# Side-chain substitutions in a minibinder against a nuclear transport factor 2 family protein

The target was a nuclear transport factor 2 family protein from Actinomycetes.

Target sequence: MTTWTNDEPTRIEHEEVINAYRAHLQAMADGDTDTDTLDDLLDDGFTLTHITGYVQPKAEWLSQMRAGRFDYHHVDEKDVTVSIEGDTARLVGRIITDATVYGAHANWPLRLTMDYAHEGDTWTALRSVATTW

Starting minibinder sequence: NNDDEEDEKNKRIVKMIRDFYSKMLKANGIKVDFKKLYKDFIKDVKKEVDFSDPKYVQSIVRIFRRLAKKASGNDMVDYLFRYPPQ

Predicted starting complex, target first:
Amino acid sequence: MTTWTNDEPTRIEHEEVINAYRAHLQAMADGDTDTDTLDDLLDDGFTLTHITGYVQPKAEWLSQMRAGRFDYHHVDEKDVTVSIEGDTARLVGRIITDATVYGAHANWPLRLTMDYAHEGDTWTALRSVATTW
Amino acid sequence: NNDDEEDEKNKRIVKMIRDFYSKMLKANGIKVDFKKLYKDFIKDVKKEVDFSDPKYVQSIVRIFRRLAKKASGNDMVDYLFRYPPQ
């Protein structure tokens, strides 16, 4: 057992990561009219790994959202867990997306495994890996 | 009981992939005989997919992509099938 120290993540840091994640989900849903919010939440090197295994770069994902090729109508949050270690966090969230992707409309259950970095006063997403549930 | 739940999940995922990509083909004007495609898809999934492999979803997508490309003769199938579902 360790002594009491301030090296454990605070409740505030945990809430900050979850808030970044929820902002991320809302920014996906708003992406038909505004990709700048999502852009600000994502590291310049961010990638999205689709359940197909394709690793999509940030610029491609955002450009396809602007083009209407990825249109997230609603993102329904089911649960989320966060593990924080220093300046990094791992988040696993289960969602159901209500989305139209290249013209195919579906509700799809996704588990997002996301890595975050604490940069300045914010938590920035480094990557998201999607699996289904 | 756990095996039954995994089997139902596997069937659901196969059906969701089939339905999603069928919608994508239709939305992008790609014409196929869907009755034959579905019959061939289920047959090949049963033969080729190892559901204990953590990448089995990718295998299911690959099978449908292969059959859809064969049935349509349309190279856009390869491009469209990289992205969904998300």

All structures described here were computed, and the binding outcomes are predictions drawn from them, not measurements.

## 1. Met24 to Tyr and Gln58 to Tyr

The starting minibinder served as the first parent sequence. Its Met24, in helix 1, lay against target Val101, Tyr102 and Ala104, while Gln58, in helix 3, rested on target Thr52 and Gly53. When both became Tyr, binding was predicted to weaken greatly.

Tyr58 added target Ile51, but Tyr24 lost Val101, and binder Tyr79 came away from target Tyr102. A rigid ring may have fitted this patch less well than flexible methionine, although either substitution could have caused the loss.

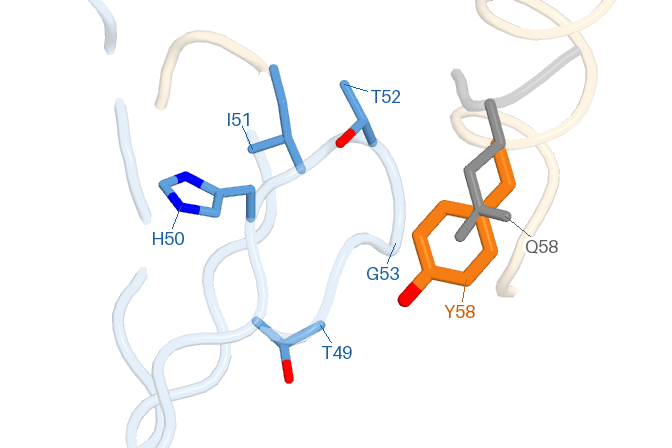
Gln58 to Tyr beside target Ile51, Thr52 and Gly53, with the old side chain gray, the new one orange and target residues blue. Each close-up shows one of several predicted models, with close polar atoms joined by dashes; the text counts only contacts that most of the models share.

## 2. Gln58 to Asn and Gln86 to Lys

Binder Gln58, on target Thr52 and Gly53, was shortened to Asn. The C-terminal Gln86, which touched target Leu48, His50, Phe70 and Tyr72, became Lys. The predicted consequence for complex formation was a large loss.

Asn58 hydrogen-bonded to the Gly53 backbone. Lys86 reached target Leu110 and formed hydrogen bonds with Tyr72 and Ser128, but left His50 and Phe70. The new bonds may not have repaid the cost of placing a charge among largely nonpolar residues, and Asn58 may have added to the loss.

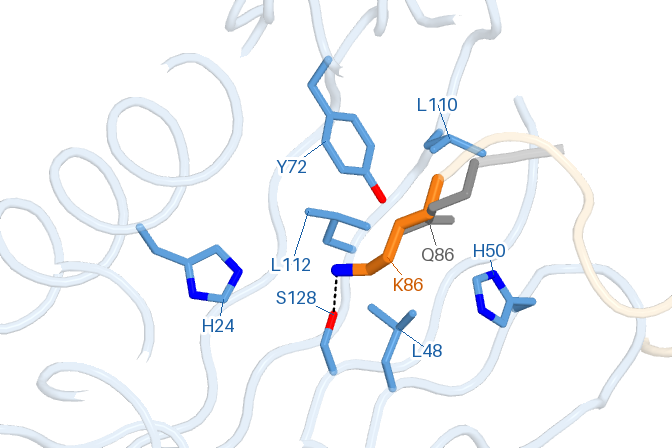
Gln86 to Lys among target Leu48, His50, Tyr72, Leu110 and Ser128.

## 3. Ile17 to Phe and Met24 to Trp

In binder helix 1, Ile17, which touched target Trp108, became Phe, and Met24, on target Val101, Tyr102 and Ala104, became Trp. This variant was predicted to bind far less tightly than the parent sequence.

Phe17 kept Trp108 and added target Ile51. Trp24 hydrogen-bonded to the Tyr102 backbone but lost Val101, and binder Tyr79 again parted from Tyr102. The resemblance to design 1 suggested that large rings suited position 24 poorly, though neither was tested alone.

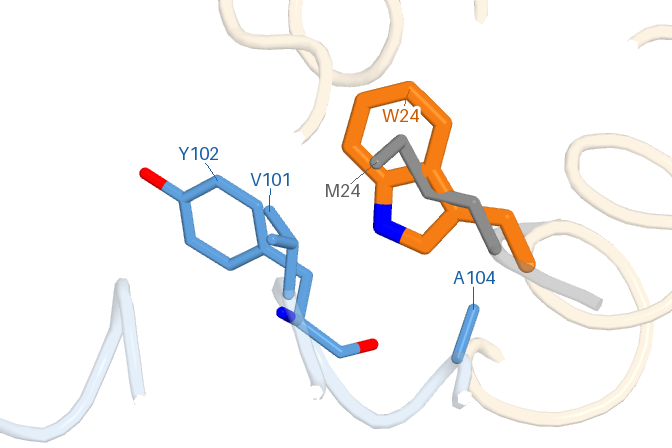
Met24 to Trp beside target Val101, Tyr102 and Ala104.

## 4. Tyr83 to Lys

Tyr83, in the binder's C-terminal loop, sat among target Tyr54, Gln64, Phe70 and Tyr102 and hydrogen-bonded to Glu60 and Gln64. With Lys in its place, computed affinity fell far below that of the parent sequence.

Lys83 retained only Tyr54 and formed no salt bridge with Glu60. Binder Ile17 and Met24 also lost contacts. A slender, charged side chain was probably a poor substitute for a ring in this aromatic pocket.

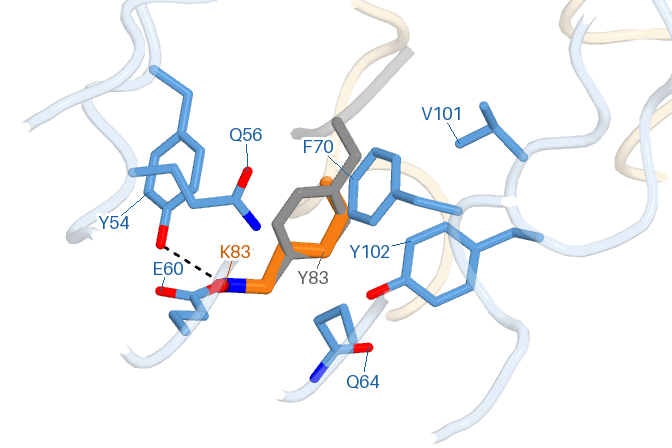
Tyr83 to Lys with target Tyr54, Glu60, Gln64, Phe70 and Tyr102.

## 5. Asn28 to Val and Gln86 to Trp

Asn28, in binder helix 1, hydrogen-bonded to the backbone of target Tyr102 and was changed to Val. Binder Gln86, against target Leu48, His50, Phe70 and Tyr72, became Trp. The design was expected to engage the target less strongly than the parent sequence did.

Val28, whose side chain cannot hydrogen-bond, made no lasting contact. Trp86 traded Leu48 and Phe70 for target Thr97, Ala99 and Val101. Either the missing bond or the shifted terminus could have been responsible.

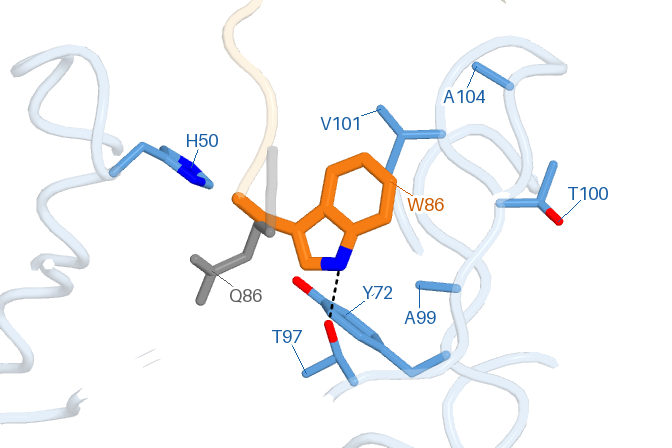
Gln86 to Trp near target His50, Tyr72, Thr97, Ala99 and Val101.

## 6. Lys9 to Asp and Leu80 to Ile

Lys9, in binder helix 1, lay against target Trp133, and Leu80, in helix 4, against target Tyr102. When they became Asp and Ile respectively, the interaction was predicted to weaken.

Neither new residue held a steady contact, and binder Arg82 lost its hydrogen bond to target Tyr54. Reach and shape probably mattered: aspartate lacks lysine's long hydrocarbon stem, and isoleucine branches closer to the backbone than leucine.

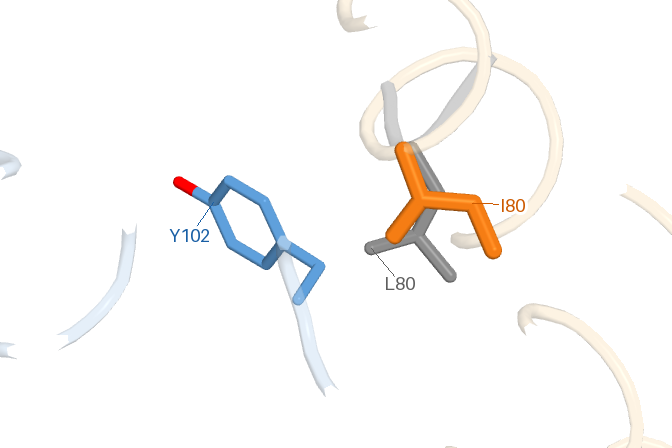
Leu80 to Ile next to target Tyr102.

## 7. Arg82 to Leu and Tyr83 to Thr

Arg82, in binder helix 4, leaned on and hydrogen-bonded to target Tyr54, while its backbone bonded to Thr52. It became Leu, and its neighbor Tyr83, in the target's aromatic pocket, became Thr. For complex formation, the computed result was a loss.

Leu82 only grazed Tyr54 and lacked the backbone bond, and Thr83 touched just target Tyr102. Threonine was probably too small to fill the pocket, although this design did not separate the two effects.

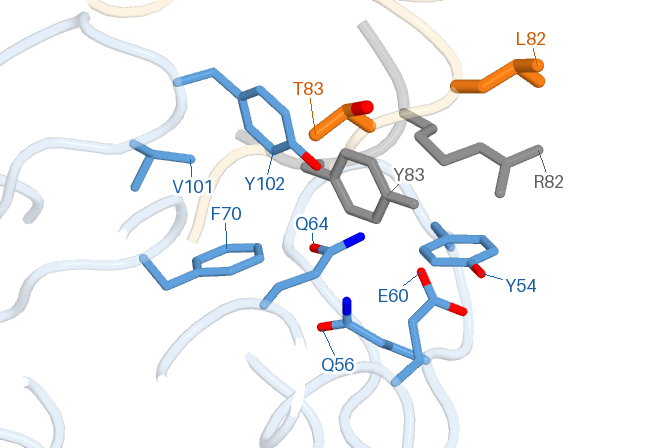
Arg82 to Leu and Tyr83 to Thr with target Tyr54, Gln64, Phe70 and Tyr102.

## 8. Tyr83 to Phe

Changing binder Tyr83 to Phe removed only the hydroxyl from a residue that had hydrogen-bonded to target Glu60 and Gln64. This variant was predicted to bind more tightly, and it became the parent sequence.

Phe83 gave up those bonds but stayed against target Tyr54, Gln64, Phe70 and Tyr102. Binder Tyr79 picked up a hydrogen bond to Gln64, while Arg82 lost its own to Tyr54. The pocket seemed to reward nonpolar packing, and the hydroxyl's bonds may not have offset the cost of stripping away its water.

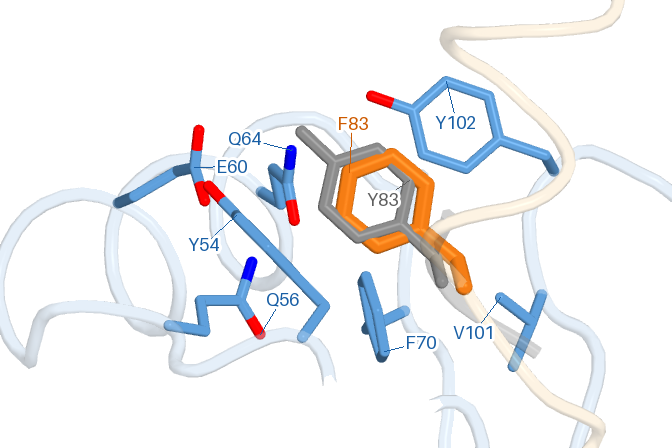
Tyr83 to Phe among target Tyr54, Glu60, Gln64, Phe70 and Tyr102.

## 9. Gln58 to Asn

With Phe83 carried forward, binder Gln58, resting on target Thr52 and Gly53, was changed to Asn on its own. Predicted affinity decreased relative to the parent sequence.

Asn58 touched Thr52 and hydrogen-bonded to its backbone, but no longer reached Gly53. Since both side chains end in an amide, glutamine's extra methylene probably let it lie better across this stretch of the target.

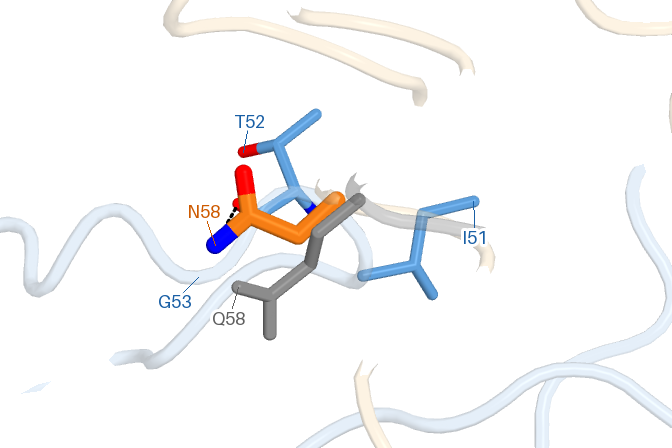
Gln58 to Asn beside target Ile51, Thr52 and Gly53.

## 10. Arg82 to His

Binder Arg82, which lay along target Tyr54 and bonded through its backbone to Thr52, became His. In the prediction, this design engaged the target less strongly than the parent sequence did.

His82 touched and hydrogen-bonded to Tyr54, but the backbone bond to Thr52 disappeared. Binder Phe83 also lost Tyr54, and Tyr79 lost its bond to target Gln64. The short ring may have gained its new bond by pulling the surrounding segment out of position.

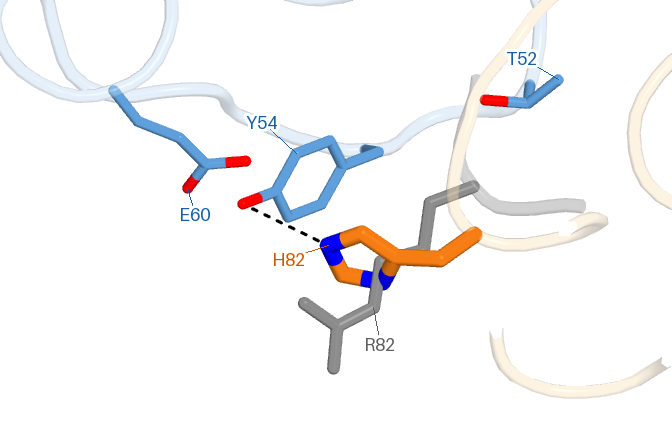
Arg82 to His near target Thr52, Tyr54 and Glu60.

## 11. Tyr79 to Phe and Pro84 to Ser

Tyr79, in binder helix 4, touched target Tyr102 and hydrogen-bonded to it and to Gln64. Pro84, in the following loop, touched target His50 and Ile51. When they became Phe and Ser respectively, binding was predicted to strengthen, and both substitutions joined Phe83 in the parent sequence.

Phe79 stayed on Tyr102. Ser84 hydrogen-bonded to His50 through backbone and side chain and met target Trp108, while Phe83 gained target His50 and Gln56. Replacing proline frees a backbone NH and loosens the chain, which may have let the loop settle closer, but neither substitution was tested alone.

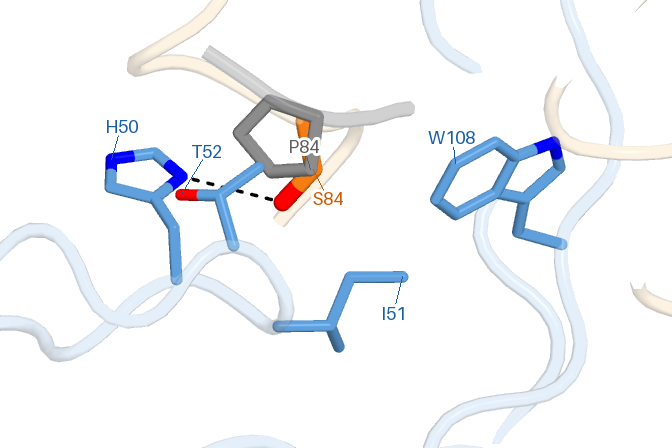
Pro84 to Ser with target His50, Ile51, Thr52 and Trp108.

## 12. Lys23 to Arg and Phe83 to Leu

Lys23, in binder helix 1, touched target Ala104 and bonded to the His105 backbone. It became Arg, while binder Phe83, in the aromatic pocket, became Leu. The pair made little difference to predicted complex formation, so the parent sequence was retained.

Arg23 reproduced lysine's contacts. Leu83 kept target His50, Tyr54, Phe70 and Tyr102 but lost Gln56 and Gln64, and the binder's last residues rearranged their hydrogen bonds. A well-fitting hydrophobic side chain at position 83 apparently did not have to be aromatic.

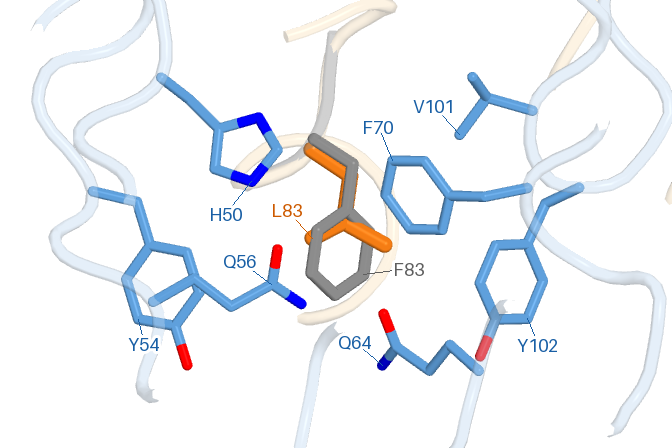
Phe83 to Leu among target His50, Tyr54, Phe70 and Tyr102.

## 13. Arg82 to Leu

Binder Arg82, still against target Tyr54 with its backbone bonded to Thr52, was changed to Leu alone. The variant was expected to bind about as tightly as the parent sequence and was not carried forward.

Leu82 preserved both interactions, so the positive charge appeared dispensable. This pointed to Thr83 as the likelier cause of the loss in design 7, although the parent sequence had changed since then.

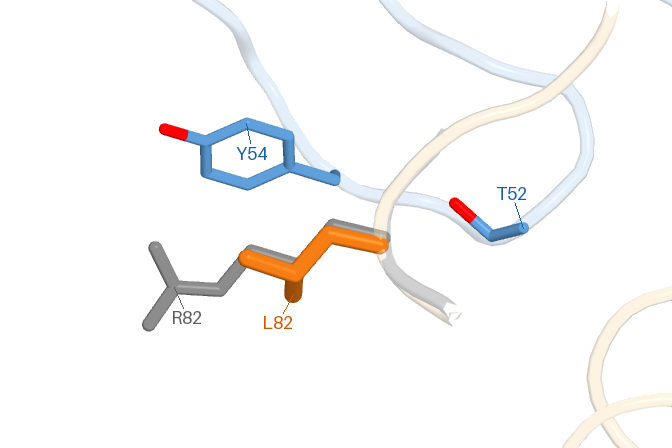
Arg82 to Leu beside target Thr52 and Tyr54.

## 14. Ala27 to Ser and Phe79 to His

Ala27, in binder helix 1, touched target Gly103 and became Ser. Binder Phe79, on target Tyr102, became His. Computed affinity roughly matched that of the parent sequence, which stayed in place.

Both residues kept their partners and added hydrogen bonds, Ser27 to the Gly103 backbone and His79 to Tyr102. Such bonds may merely have replaced bonds to water, or the two substitutions may have offset each other.

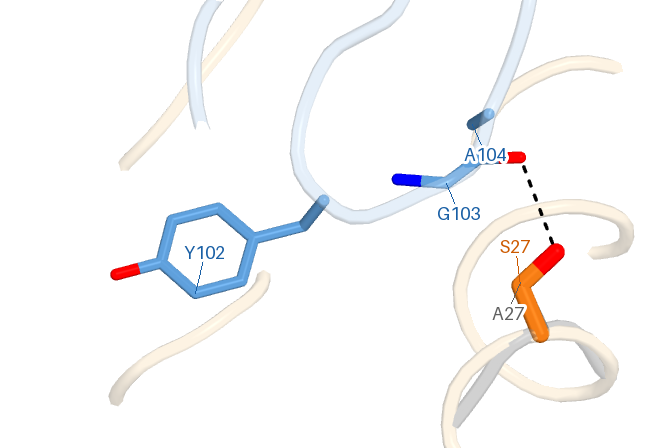
Ala27 to Ser near target Tyr102, Gly103 and Ala104.

## 15. Phe83 to Trp and Pro85 to Gln

Binder Phe83, in the aromatic pocket, was enlarged to Trp. Nearby Pro85, which rested on target Trp108 and bonded through its backbone to Thr97, became Gln. The design was predicted to engage the target far less strongly than the parent sequence did.

Trp83 touched target Glu60, Gln64 and Tyr102 but left His50, Tyr54, Gln56 and Phe70, while Gln85 moved to target His50, Thr52 and Tyr54. Binder Arg82 and Ser84 lost their backbone bonds. An oversized ring, the new glutamine or both had probably displaced the loop.

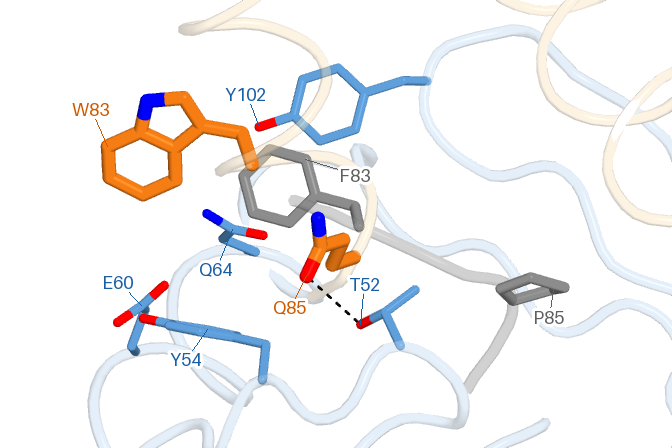
Phe83 to Trp and Pro85 to Gln, with the old binder overlaid on the new pose, near target Thr52, Tyr54, Glu60, Gln64 and Tyr102.

## 16. Ser84 to Ala

Binder Ser84 touched target Trp108 and bonded to His50 through both hydroxyl and backbone. When it became Ala, binding was predicted to persist essentially unchanged, and the parent sequence kept Ser.

Ala84 retained the backbone bond and the Trp108 contact. The hydroxyl therefore seemed unimportant, and any contribution from this position in design 11 more likely came from replacing proline.

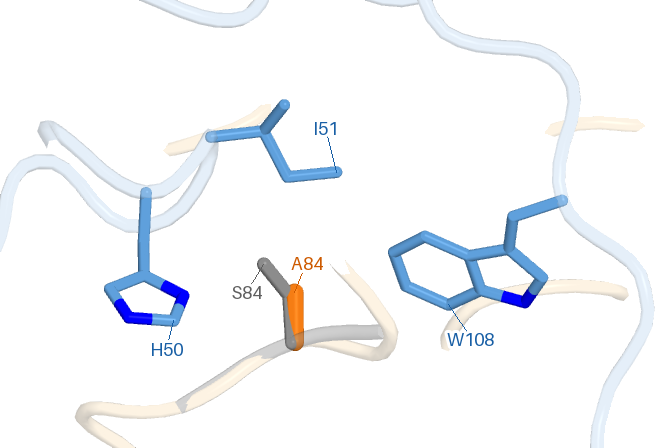
Ser84 to Ala beside target His50, Ile51 and Trp108.

## 17. Arg82 to Lys and Pro85 to Gly

Binder Arg82, at target Thr52 and Tyr54, became Lys, and Pro85, at target Thr97 and Trp108, became Gly. The predicted effect on complex formation was negligible, and neither substitution was kept.

Lys82 maintained arginine's contacts. Gly85 preserved the backbone bond to Thr97 but lost Trp108, as did binder Ile17, while Ser84 gained target Ile51. Backbone placement appeared to matter more here than either side chain.

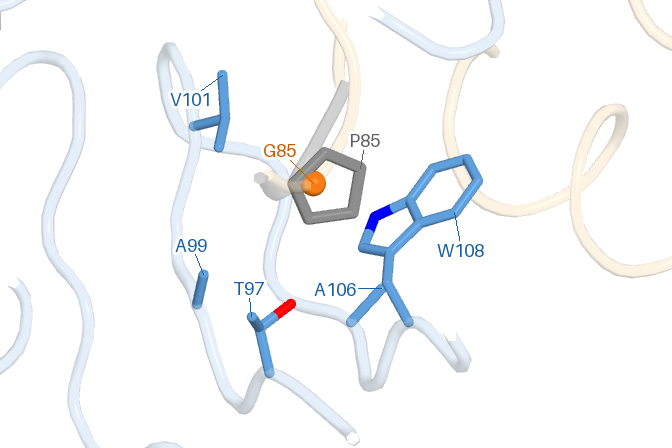
Pro85 to Gly near target Thr97, Ala99, Val101, Ala106 and Trp108.

## The best design and what the predictions favored

Design 11 was the best overall, combining Tyr79 to Phe, Tyr83 to Phe and Pro84 to Ser. It was predicted to bind far better than the starting minibinder, and its interface was modeled with confidence.

Final sequence: NNDDEEDEKNKRIVKMIRDFYSKMLKANGIKVDFKKLYKDFIKDVKKEVDFSDPKYVQSIVRIFRRLAKKASGNDMVDFLFRFSPQ

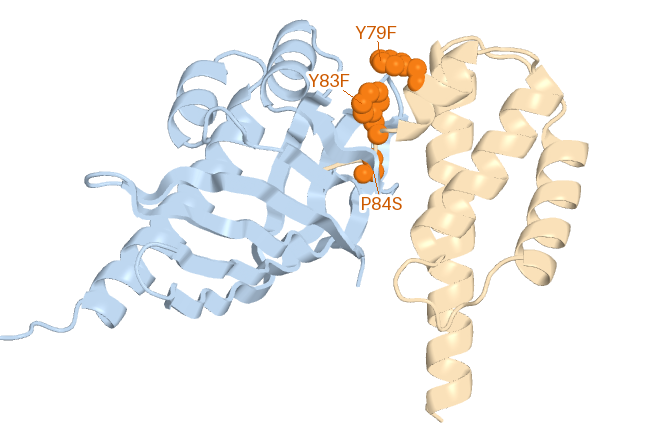
The whole final complex, with the target pale blue, the binder pale orange and the substituted side chains Phe79, Phe83 and Ser84 as orange spheres.

The predictions favored a medium-sized hydrophobic residue at binder position 83, facing target His50, Tyr54, Phe70 and Tyr102. Phe improved on Tyr and Leu was tolerated, whereas designs with Lys, Thr or Trp fared worse. Around it, they favored backbone hydrogen bonds from binder positions 82, 84 and 85 to target Thr52, His50 and Thr97. Arg, Lys or Leu served at 82, but His did not. Ser or Ala served at 84, Pro or Gly at 85, and Phe or His at 79.

Elsewhere, binder helix 1 ran along target Val101 to Trp108 and reached Trp133, while helix 3 covered Ile51 to Gly53, where Gln58 was preferred to Asn. On the weaker evidence of paired substitutions, the predictions also favored keeping binder Lys9, Ile17, Met24, Asn28, Leu80 and Gln86. They argued against adding bulky rings at established contacts, and against giving up close packing or backbone bonds for an extra side-chain hydrogen bond.